Biochemist: The surface this nanobody covers is a largely hydrophobic stretch of strands and flanking loops on proteasome assembly chaperone 3 from Digenea.

Target: MKFPVTSTTELALLDGDVHIHILKIEFSDHLIISLSENGKLGDLVLSIKQHDPASLTGNPMIVRSVDTRTILGVEKMNSHLLTRQIEQALNTEKTILVSTNLRKDVSFKDAQLICERLTEM

Starting nanobody: EVQLVESGGGLVQPGRSLTLSCAASGFTYDLYLVGWYRQAPGKQRELVALILDDHPFYADSVKGRFTISRDNAKNSIYLQMNSLRPEDTALYYCAKFDLDPNSRSIDDYFYWGQGTQVTVSS

Backbone model:
């Protein structure tokens, strides 16, 4: 109810036996997530839900799409996939920013672990 | 080592404005995530405003009244505080987010200044 809310946790990934730090800072309209092995912020990907204008035929419709873009760092498919998985798992109307500083691409199973931990936070 | 020095605090009447400044030194290039926190007597330190790269974020209690900005040429972070209220009375800290990979606490992740006092009183 009162924002911002900050939470931190840690998670051991299965692939590579990697330990990561998770930081979540939640605002009323934004969500910032940092996933890091070494404590430094890394590549930054933005995810937003967008609405198309409603038809004026008397029945307005809300159409949403999810767009992701790298706003800092290197364009990587895995970072975008992870961000989309997080957006789907959290299912929020908030704009999500995901910072990743990870040596390896995140496997599907480890992405699920990350998403599960984020929903528990 | 990173060093943060706040200035610009003072005693002001409700409805007035102040601009806080934070001079950073020892910084190499990663004012990536910086912000302002405040602590009123007997309360926990709370996040007021945060800038992530070029994107500002605000606590609900200050949204629309406060503006965070950064001047990279001067290695400085600013907080413009308008329409000040008595509940804004606090010690204001500039903070830089820098995660230590061995840290388990959010408080260990921030470099902090010494703070600058803002008092809003009739």
């Amino acid at each position: 109810m009162k924002f911002p809310v900050t939470s931190t946790t840690e998670l051991a990934l299965l692939d590579g036996d990697v330990h990561i730090h998770i930081l979540k800072i939640e605002f009323s309209d934004h969500l910032i997530i940092s996933l890091s092995e070494n404590g430094k912020l890394g590549d930054l990907v933005l995810s937003i839900k967008q609405h198309d204008p409603a038809s004026l035929t008397g029945n307005p419709m809300i159409v949403r799409s999810v767009d992701t873009r790298t706003i800092l760092g290197v364009e990587k498919m895995n970072s975008h996939l992870l961000t989309r998985q997080i957006e789907q798992a959290l299912n929020t109307e908030k704009t999500i920013l995901v910072s990743t500083n990870l040596r390896k691409d995140v496997s599907f199973k480890d992405a699920q672990l990350i998403c599960e931990r984020l929903t528990e936070m | 080592e990173v060093q943060l020095v706040e200035s610009g605090g003072g005693l002001v009447q409700p409805g007035r404005s102040l601009t806080l400044s934070c001079a950073a030194s020892g910084f190499t290039y990663d004012l990536y995530l910086v912000g302002w926190y405040r602590q009123a007597p007997g309360k926990q330190r709370e996040l007021v405003a945060l800038i992530l790269d070029d994107h500002p974020f605000y606590a609900d209690s200050v949204k629309g009244r406060f503006t965070i900005s950064r001047d990279n040429a001067k290695n400085s972070i600013y907080l413009q505080m308008n329409s000040l209220r008595p509940e804004d009375t606090a010690l204001y800290y500039c903070a830089k987010f820098d995660l230590d990979p061995n840290s388990r606490s959010i408080d260990d992740y921030f470099y902090w200044g010494q703070g600058t006092q803002v008092t809003v009183s009739s």

Structural biologist: The structures and outcomes all come from computation, with nothing measured in a lab. Numbering runs sequentially along each chain, without an antibody scheme.

Biochemist: The first trial is Asp53Ala+Phe57Leu, in the binder's CDR2. Asp53 grazes target Ile71 and Leu72, while Phe57 rests against target Phe27, His30, Ile32 and Leu97. Better binder, worse binder, or equivalent?

Structural biologist: Better, by prediction, so this becomes the best design so far, on which each trial builds. Ala53 brushes target Leu44, and Leu57 keeps the ring's partners except Leu97. The pose shifts, costing hydrogen bonds from binder Tyr32, Leu99 and Pro101. Removing a charge beside hydrophobic residues may help, but neither change is isolated.

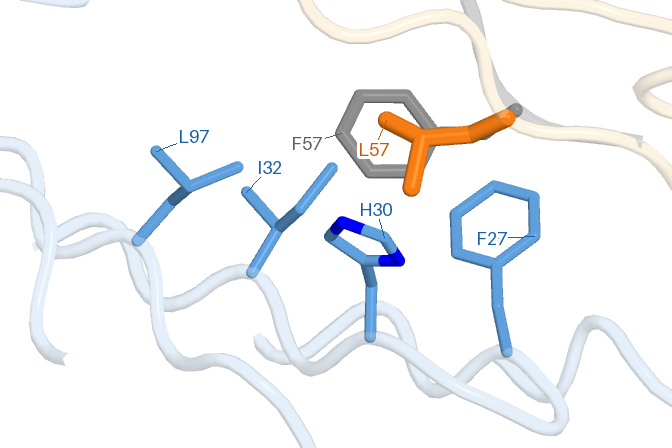
Phe57Leu, with the old side chain gray, the new one orange, and target Phe27, His30, Ile32 and Leu97 blue. In every panel, a dashed line is a polar contact in that particular model; some don't hold up in repeat predictions, and the text doesn't count them.

Biochemist: Is Ser103Leu+Ile106Tyr harmful or helpful? Neither CDR3 residue currently has a steady contact.

Structural biologist: Neither, the prediction suggests, so it is set aside. Tyr106 reaches target His21 and binder His55 meets target His30, while Leu103 stays free. Extra contact need not improve a design.

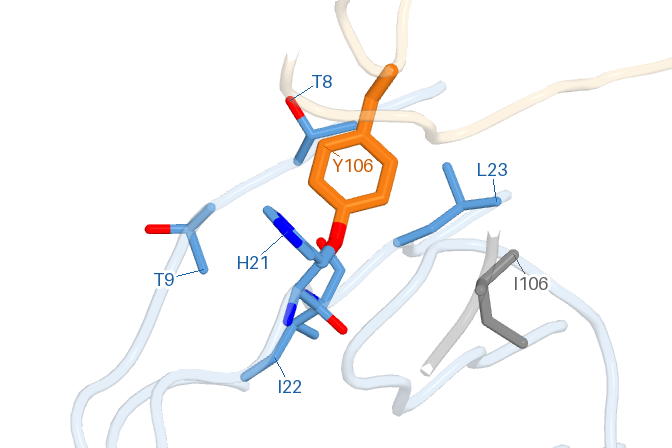
Ile106Tyr near target Thr8, His21 and Leu23, with the old binder laid onto the new pose.

Biochemist: In CDR2, Leu50 skims target Ile32 and Ala59 sits against target Pro4. Should Leu50Tyr+Ala59Val keep, gain or lose binding?

Structural biologist: It is expected to lose a great deal, and is dropped. No reliable pose emerges, so crowding by the larger side chains is only a guess.

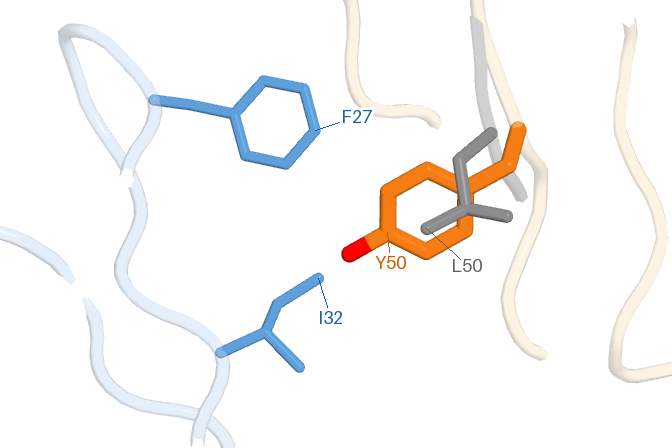
Leu50Tyr laid onto the earlier pose, beside target Phe27 and Ile32.

Biochemist: CDR2's Leu52 nestles among target Ile32, Leu44 and Leu97, while CDR3's Arg104 has no stable partner. How would you describe the impact of Leu52Phe+Arg104Asp?

Structural biologist: Negative in the prediction, so it is not kept. Phe52 has the same neighbours and Asp104 has none, so the contacts don't explain it. The ring may fit less well, or the charge reversal may matter.

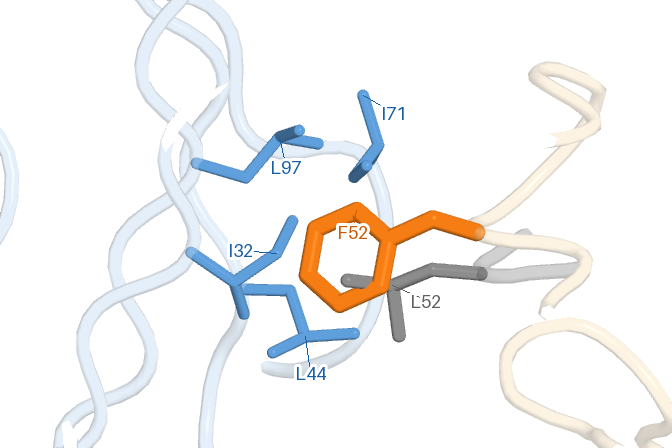
Leu52Phe among target Ile32, Leu44, Ile71 and Leu97.

Biochemist: What verdict would you give Leu33Pro+Asp108Glu? CDR1's Leu33 leans on target Leu41, and CDR3's Asp108 makes no lasting contact.

Structural biologist: Neutral; predicted binding is flat, and the best design so far stands. Pro33 still meets target Leu41, which may suffice, and Glu108 stays free. The pose shifts, and binder His55 reaches target His30.

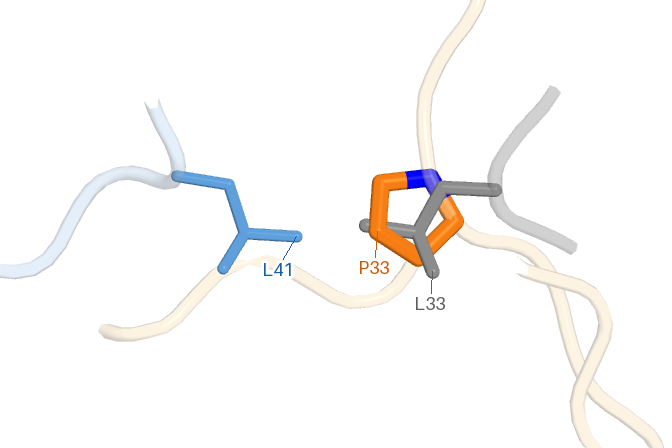
Leu33Pro beside target Leu41.

Biochemist: Suppose I introduce Leu52His+Ala59Phe, where Leu52 contacts target Ile32, Leu44 and Leu97, and Ala59 target Pro4. What happens to binding?

Structural biologist: Predicted binding falls sharply, and the pair is discarded. There is no trustworthy pose to inspect. Polar histidine plausibly suits that hydrophobic patch poorly, though Phe59 may contribute.

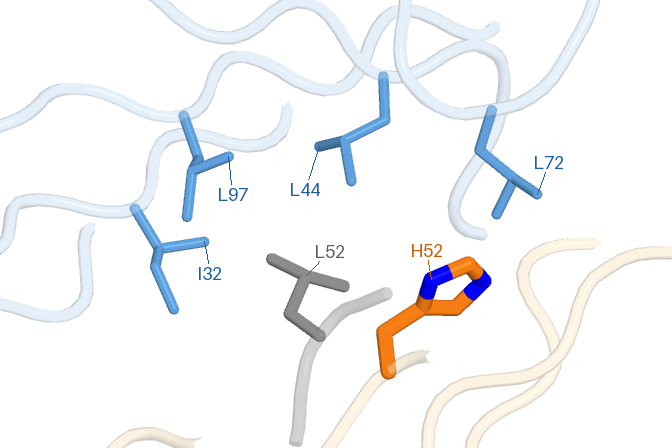
Leu52His laid onto the earlier pose, among target Ile32, Leu44, Leu72 and Leu97.

Biochemist: Leu57 lies against target Phe27, His30 and Ile32, while Ile106 lacks a steady partner. Is Leu57Trp+Ile106Gln better, worse or equivalent?

Structural biologist: Far worse, as modelled, and not retained. The binder cannot be placed with confidence. Tryptophan may be too large for a site that accepts leucine or phenylalanine, but Gln106 cannot be cleared.

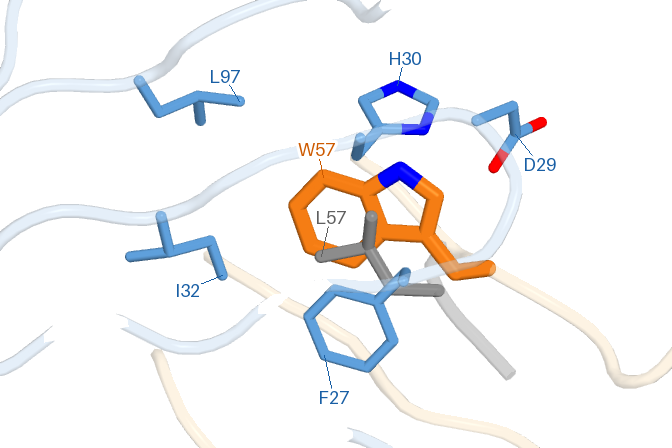
Leu57Trp near target Phe27, His30, Ile32 and Leu97.

Biochemist: CDR1's Tyr32 rests on target Leu72, and Asp108 is unengaged. Is Tyr32Met+Asp108Trp harmful or helpful?

Structural biologist: Harmful, the prediction suggests, so it is left behind. The pose moves, Met32 only grazes target Leu41, and Trp108 finds no partner. Either the lost packing or the bulky newcomer in CDR3 could be responsible.

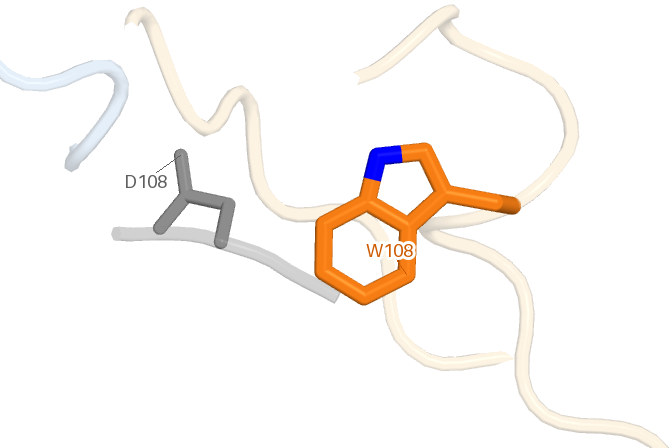
Asp108Trp, with the old binder laid onto the new pose and no target residue close enough to draw.

Biochemist: Leu57Phe+Arg104Ile restores the original ring where leucine meets target Phe27, His30 and Ile32, and replaces an unengaged arginine. Should it keep, gain or lose binding?

Structural biologist: It is expected to keep it, and the best design so far stays. Phe57 regains target Leu97 as binder Leu52 loses it, perhaps an even trade. That hints, without proof, that Asp53Ala drives the first trial's gain.

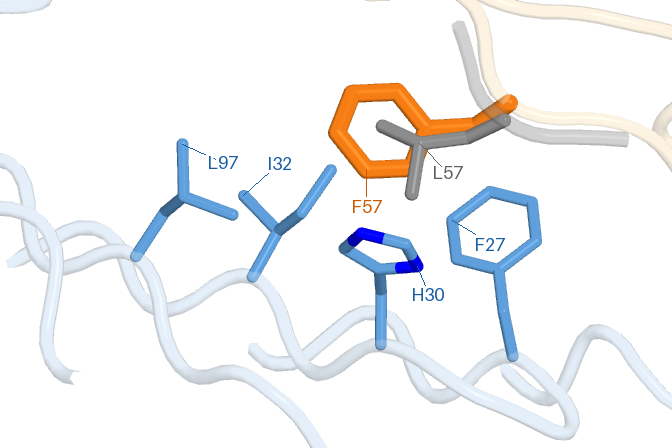
Leu57Phe beside target Phe27, His30, Ile32 and Leu97.

Biochemist: In CDR1, Leu31 has no regular contact and Leu33 touches target Leu41. What is the impact of Leu31Asn+Leu33Met?

Structural biologist: Positive, by prediction, and both changes are carried forward. Asn31 brushes target Leu41 and Leu72, while Met33 keeps Leu41 and adds target Ile25. Methionine's longer, flexible chain may reach the hydrophobic strands better, though Asn31 could share the credit.

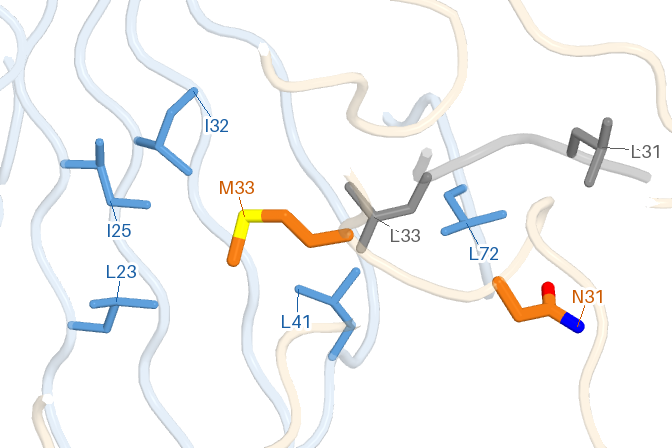
Leu31Asn+Leu33Met near target Leu23, Ile25, Ile32, Leu41 and Leu72.

Biochemist: Leu50 now presses on target Phe27, while CDR3's Asp107 holds nothing steadily. Your verdict on Leu50Val+Asp107His?

Structural biologist: Unfavourable; computed binding goes down, so neither stays. Val50 still meets Phe27, and His107 is free. Binder Met33 gains target Ile32 and binder Leu99 gains target Asn38, but binder Ala59 leaves target Pro4. Shorter valine may alter how the surfaces settle together.

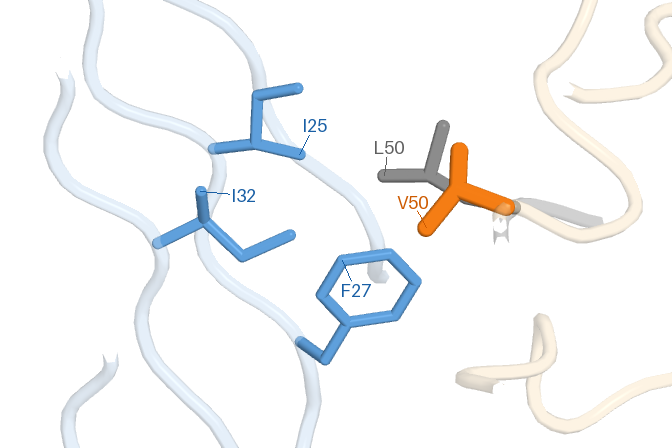
Leu50Val beside target Ile25, Phe27 and Ile32.

Biochemist: Asn31 lightly touches target Leu41 and Leu72, and CDR2's Tyr58 skims target Phe27. What happens with Asn31Met+Tyr58Ile?

Structural biologist: Predicted binding stays put, as does the best design so far. Ile58 still skims Phe27, and Met31 forms a backbone-to-backbone hydrogen bond with target Leu41. Neither side chain seems decisive.

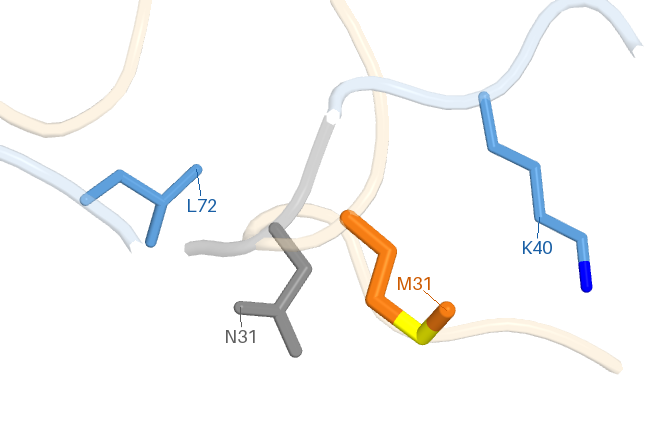
Asn31Met near target Lys40 and Leu72.

Biochemist: Ala59 sits against target Pro4. CDR3's Leu99 contacts target His21 and Gly39, with its backbone hydrogen bond to Gly39 back in place. Is Ala59Trp+Leu99Gln better, worse or equivalent?

Structural biologist: Worse in the model, so it is dropped. Trp59 keeps Pro4 and hydrogen-bonds to the backbone of target Phe3, but binder Asp60 loses its backbone pairing there. Gln99 keeps its neighbours without the Gly39 bond. Disturbed backbone bonding may explain the loss.

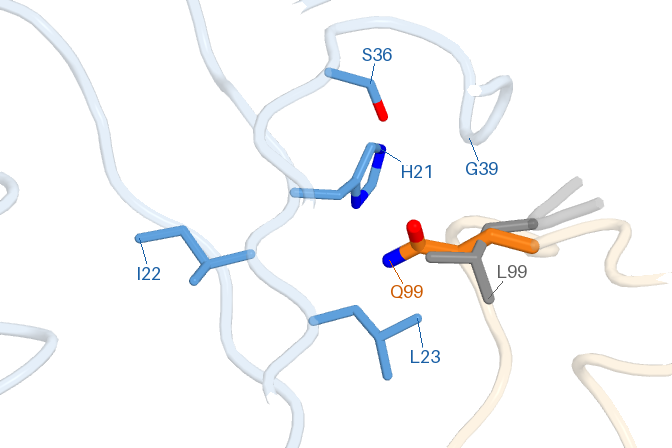
Leu99Gln near target His21, Leu23 and Gly39.

Biochemist: Is Leu52Tyr+Leu57Gln harmful or helpful? Leu52 covers target Ile32, Leu44 and Leu97, and Leu57 covers target Phe27, His30 and Ile32.

Structural biologist: Very harmful, by prediction, and rejected. No dependable pose appears. Both changes bring polar groups to a largely hydrophobic surface, where burying them is probably costly.

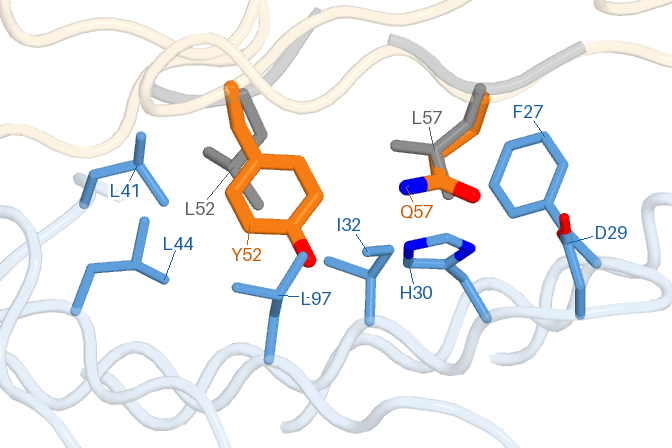
Leu52Tyr+Leu57Gln laid onto the earlier pose, near target Phe27, His30, Ile32, Leu44 and Leu97.

Biochemist: CDR2's His55 rests on target Leu97, and CDR3's Asn102 has no steady partner. How would you describe the impact of His55Ile+Asn102Thr?

Structural biologist: Positive, as computed, making this the best design so far. Ile55 keeps Leu97, and Thr102 stays free. Binder Met33 trades target Leu41 for Ile32, and binder Asp60 adds a hydrogen bond to target Phe3's backbone. Nonpolar isoleucine plausibly suits Leu97 better, though its effect is not isolated.

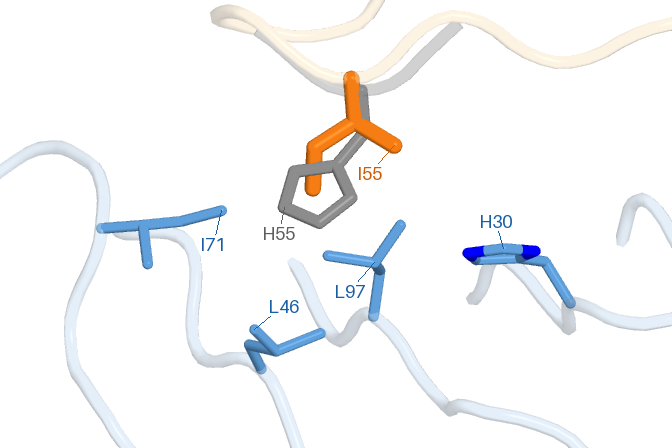
His55Ile among target His30, Leu46, Ile71 and Leu97.

Biochemist: Tyr32 now only grazes target Lys40 and Leu41, and CDR3's Pro101 skims target His21 and Asn38. Your verdict on Tyr32Ser+Pro101Ala?

Structural biologist: Neutral; modelled binding is flat, so neither is adopted. Ser32 brushes Leu41, and Ala101's backbone hydrogen-bonds to His21. The tyrosine ring seems dispensable in this design.

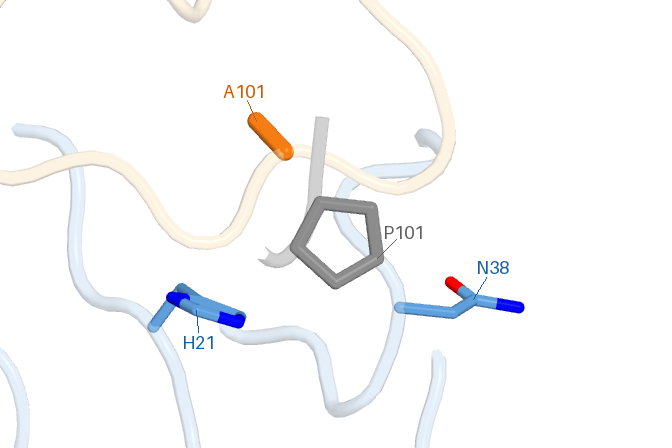
Pro101Ala beside target His21 and Asn38.

Biochemist: What happens with Pro101Ala+Ile106Val? Pro101 has those same light contacts, and Ile106 now lies on target Thr6 and Thr8.

Structural biologist: Predicted binding holds steady, and the pair is not taken up. Ala101 settles against target His21, while Val106 keeps only Thr6. This edge appears tolerant of smaller side chains.

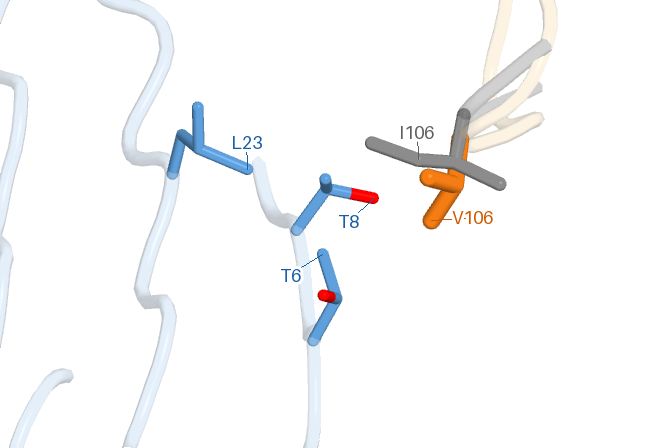
Ile106Val near target Thr6, Thr8 and Leu23.

Biochemist: Leu52 sits among target Ile32, Leu41, Leu44 and Leu97, and CDR3's Asp98 forms a salt bridge with target Lys40. Is Leu52Glu+Asp98Leu better, worse or equivalent?

Structural biologist: Far worse, by prediction, and discarded. In a shifted pose, Glu52 merely grazes Leu41 and Leu98 has no stable partner. Binder Met33 loses target Ile25, and binder Phe97 loses target Leu23 and Gly39. Placing a charge in a hydrophobic patch and removing a salt bridge could both hurt.

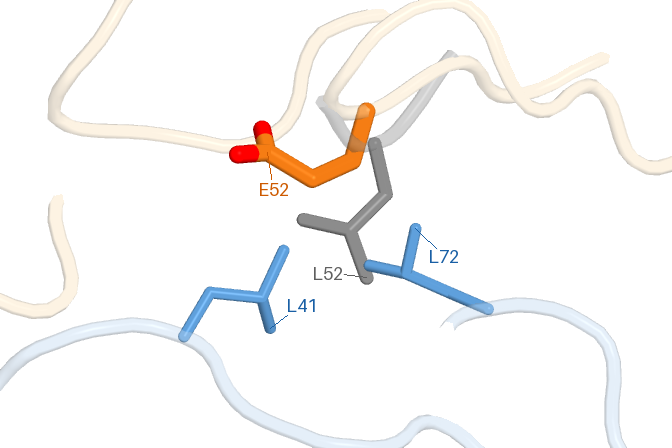
Leu52Glu near target Leu41 and Leu72, with the old binder laid onto the new pose.

Biochemist: Which design is best overall?

Structural biologist: The one carrying Leu31Asn+Leu33Met+Asp53Ala+His55Ile+Phe57Leu+Asn102Thr. It is predicted to bind far better than the start, with a confidently modelled interface.

Final nanobody: EVQLVESGGGLVQPGRSLTLSCAASGFTYDNYMVGWYRQAPGKQRELVALILADIPLYADSVKGRFTISRDNAKNSIYLQMNSLRPEDTALYYCAKFDLDPTSRSIDDYFYWGQGTQVTVSS

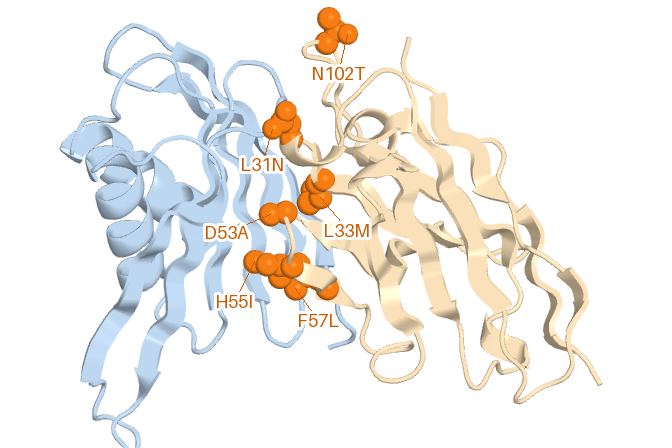
The final complex, with the target pale blue, the binder pale orange and side chains that differ from the start as orange spheres.

Biochemist: So what does this target want from a binder?

Structural biologist: The predictions favour medium-sized hydrophobic side chains at the centre: binder Met33, Leu50, Leu52, Ile55 and Leu57, covering target Ile25, Phe27, Ile32, Leu44 and Leu97. Phenylalanine also seems acceptable at 57. Beside them, binder Leu47 and small Ala59 meet target Pro4, while aromatic Phe97 and Tyr109 cover target Leu23.

Around the rim, the favoured design pairs binder Asp98 with target Lys40 and binder Lys63 with target Asp29. It also keeps backbone hydrogen bonds from binder Asp60 to target Phe3 and from binder Leu99 to target Gly39.

Because the changes come in pairs, single-position advice is an inference. Still, the predictions argue against polar, charged or aromatic replacements for Leu52, tryptophan or glutamine at 57, tyrosine or valine at 50, and larger side chains at 59.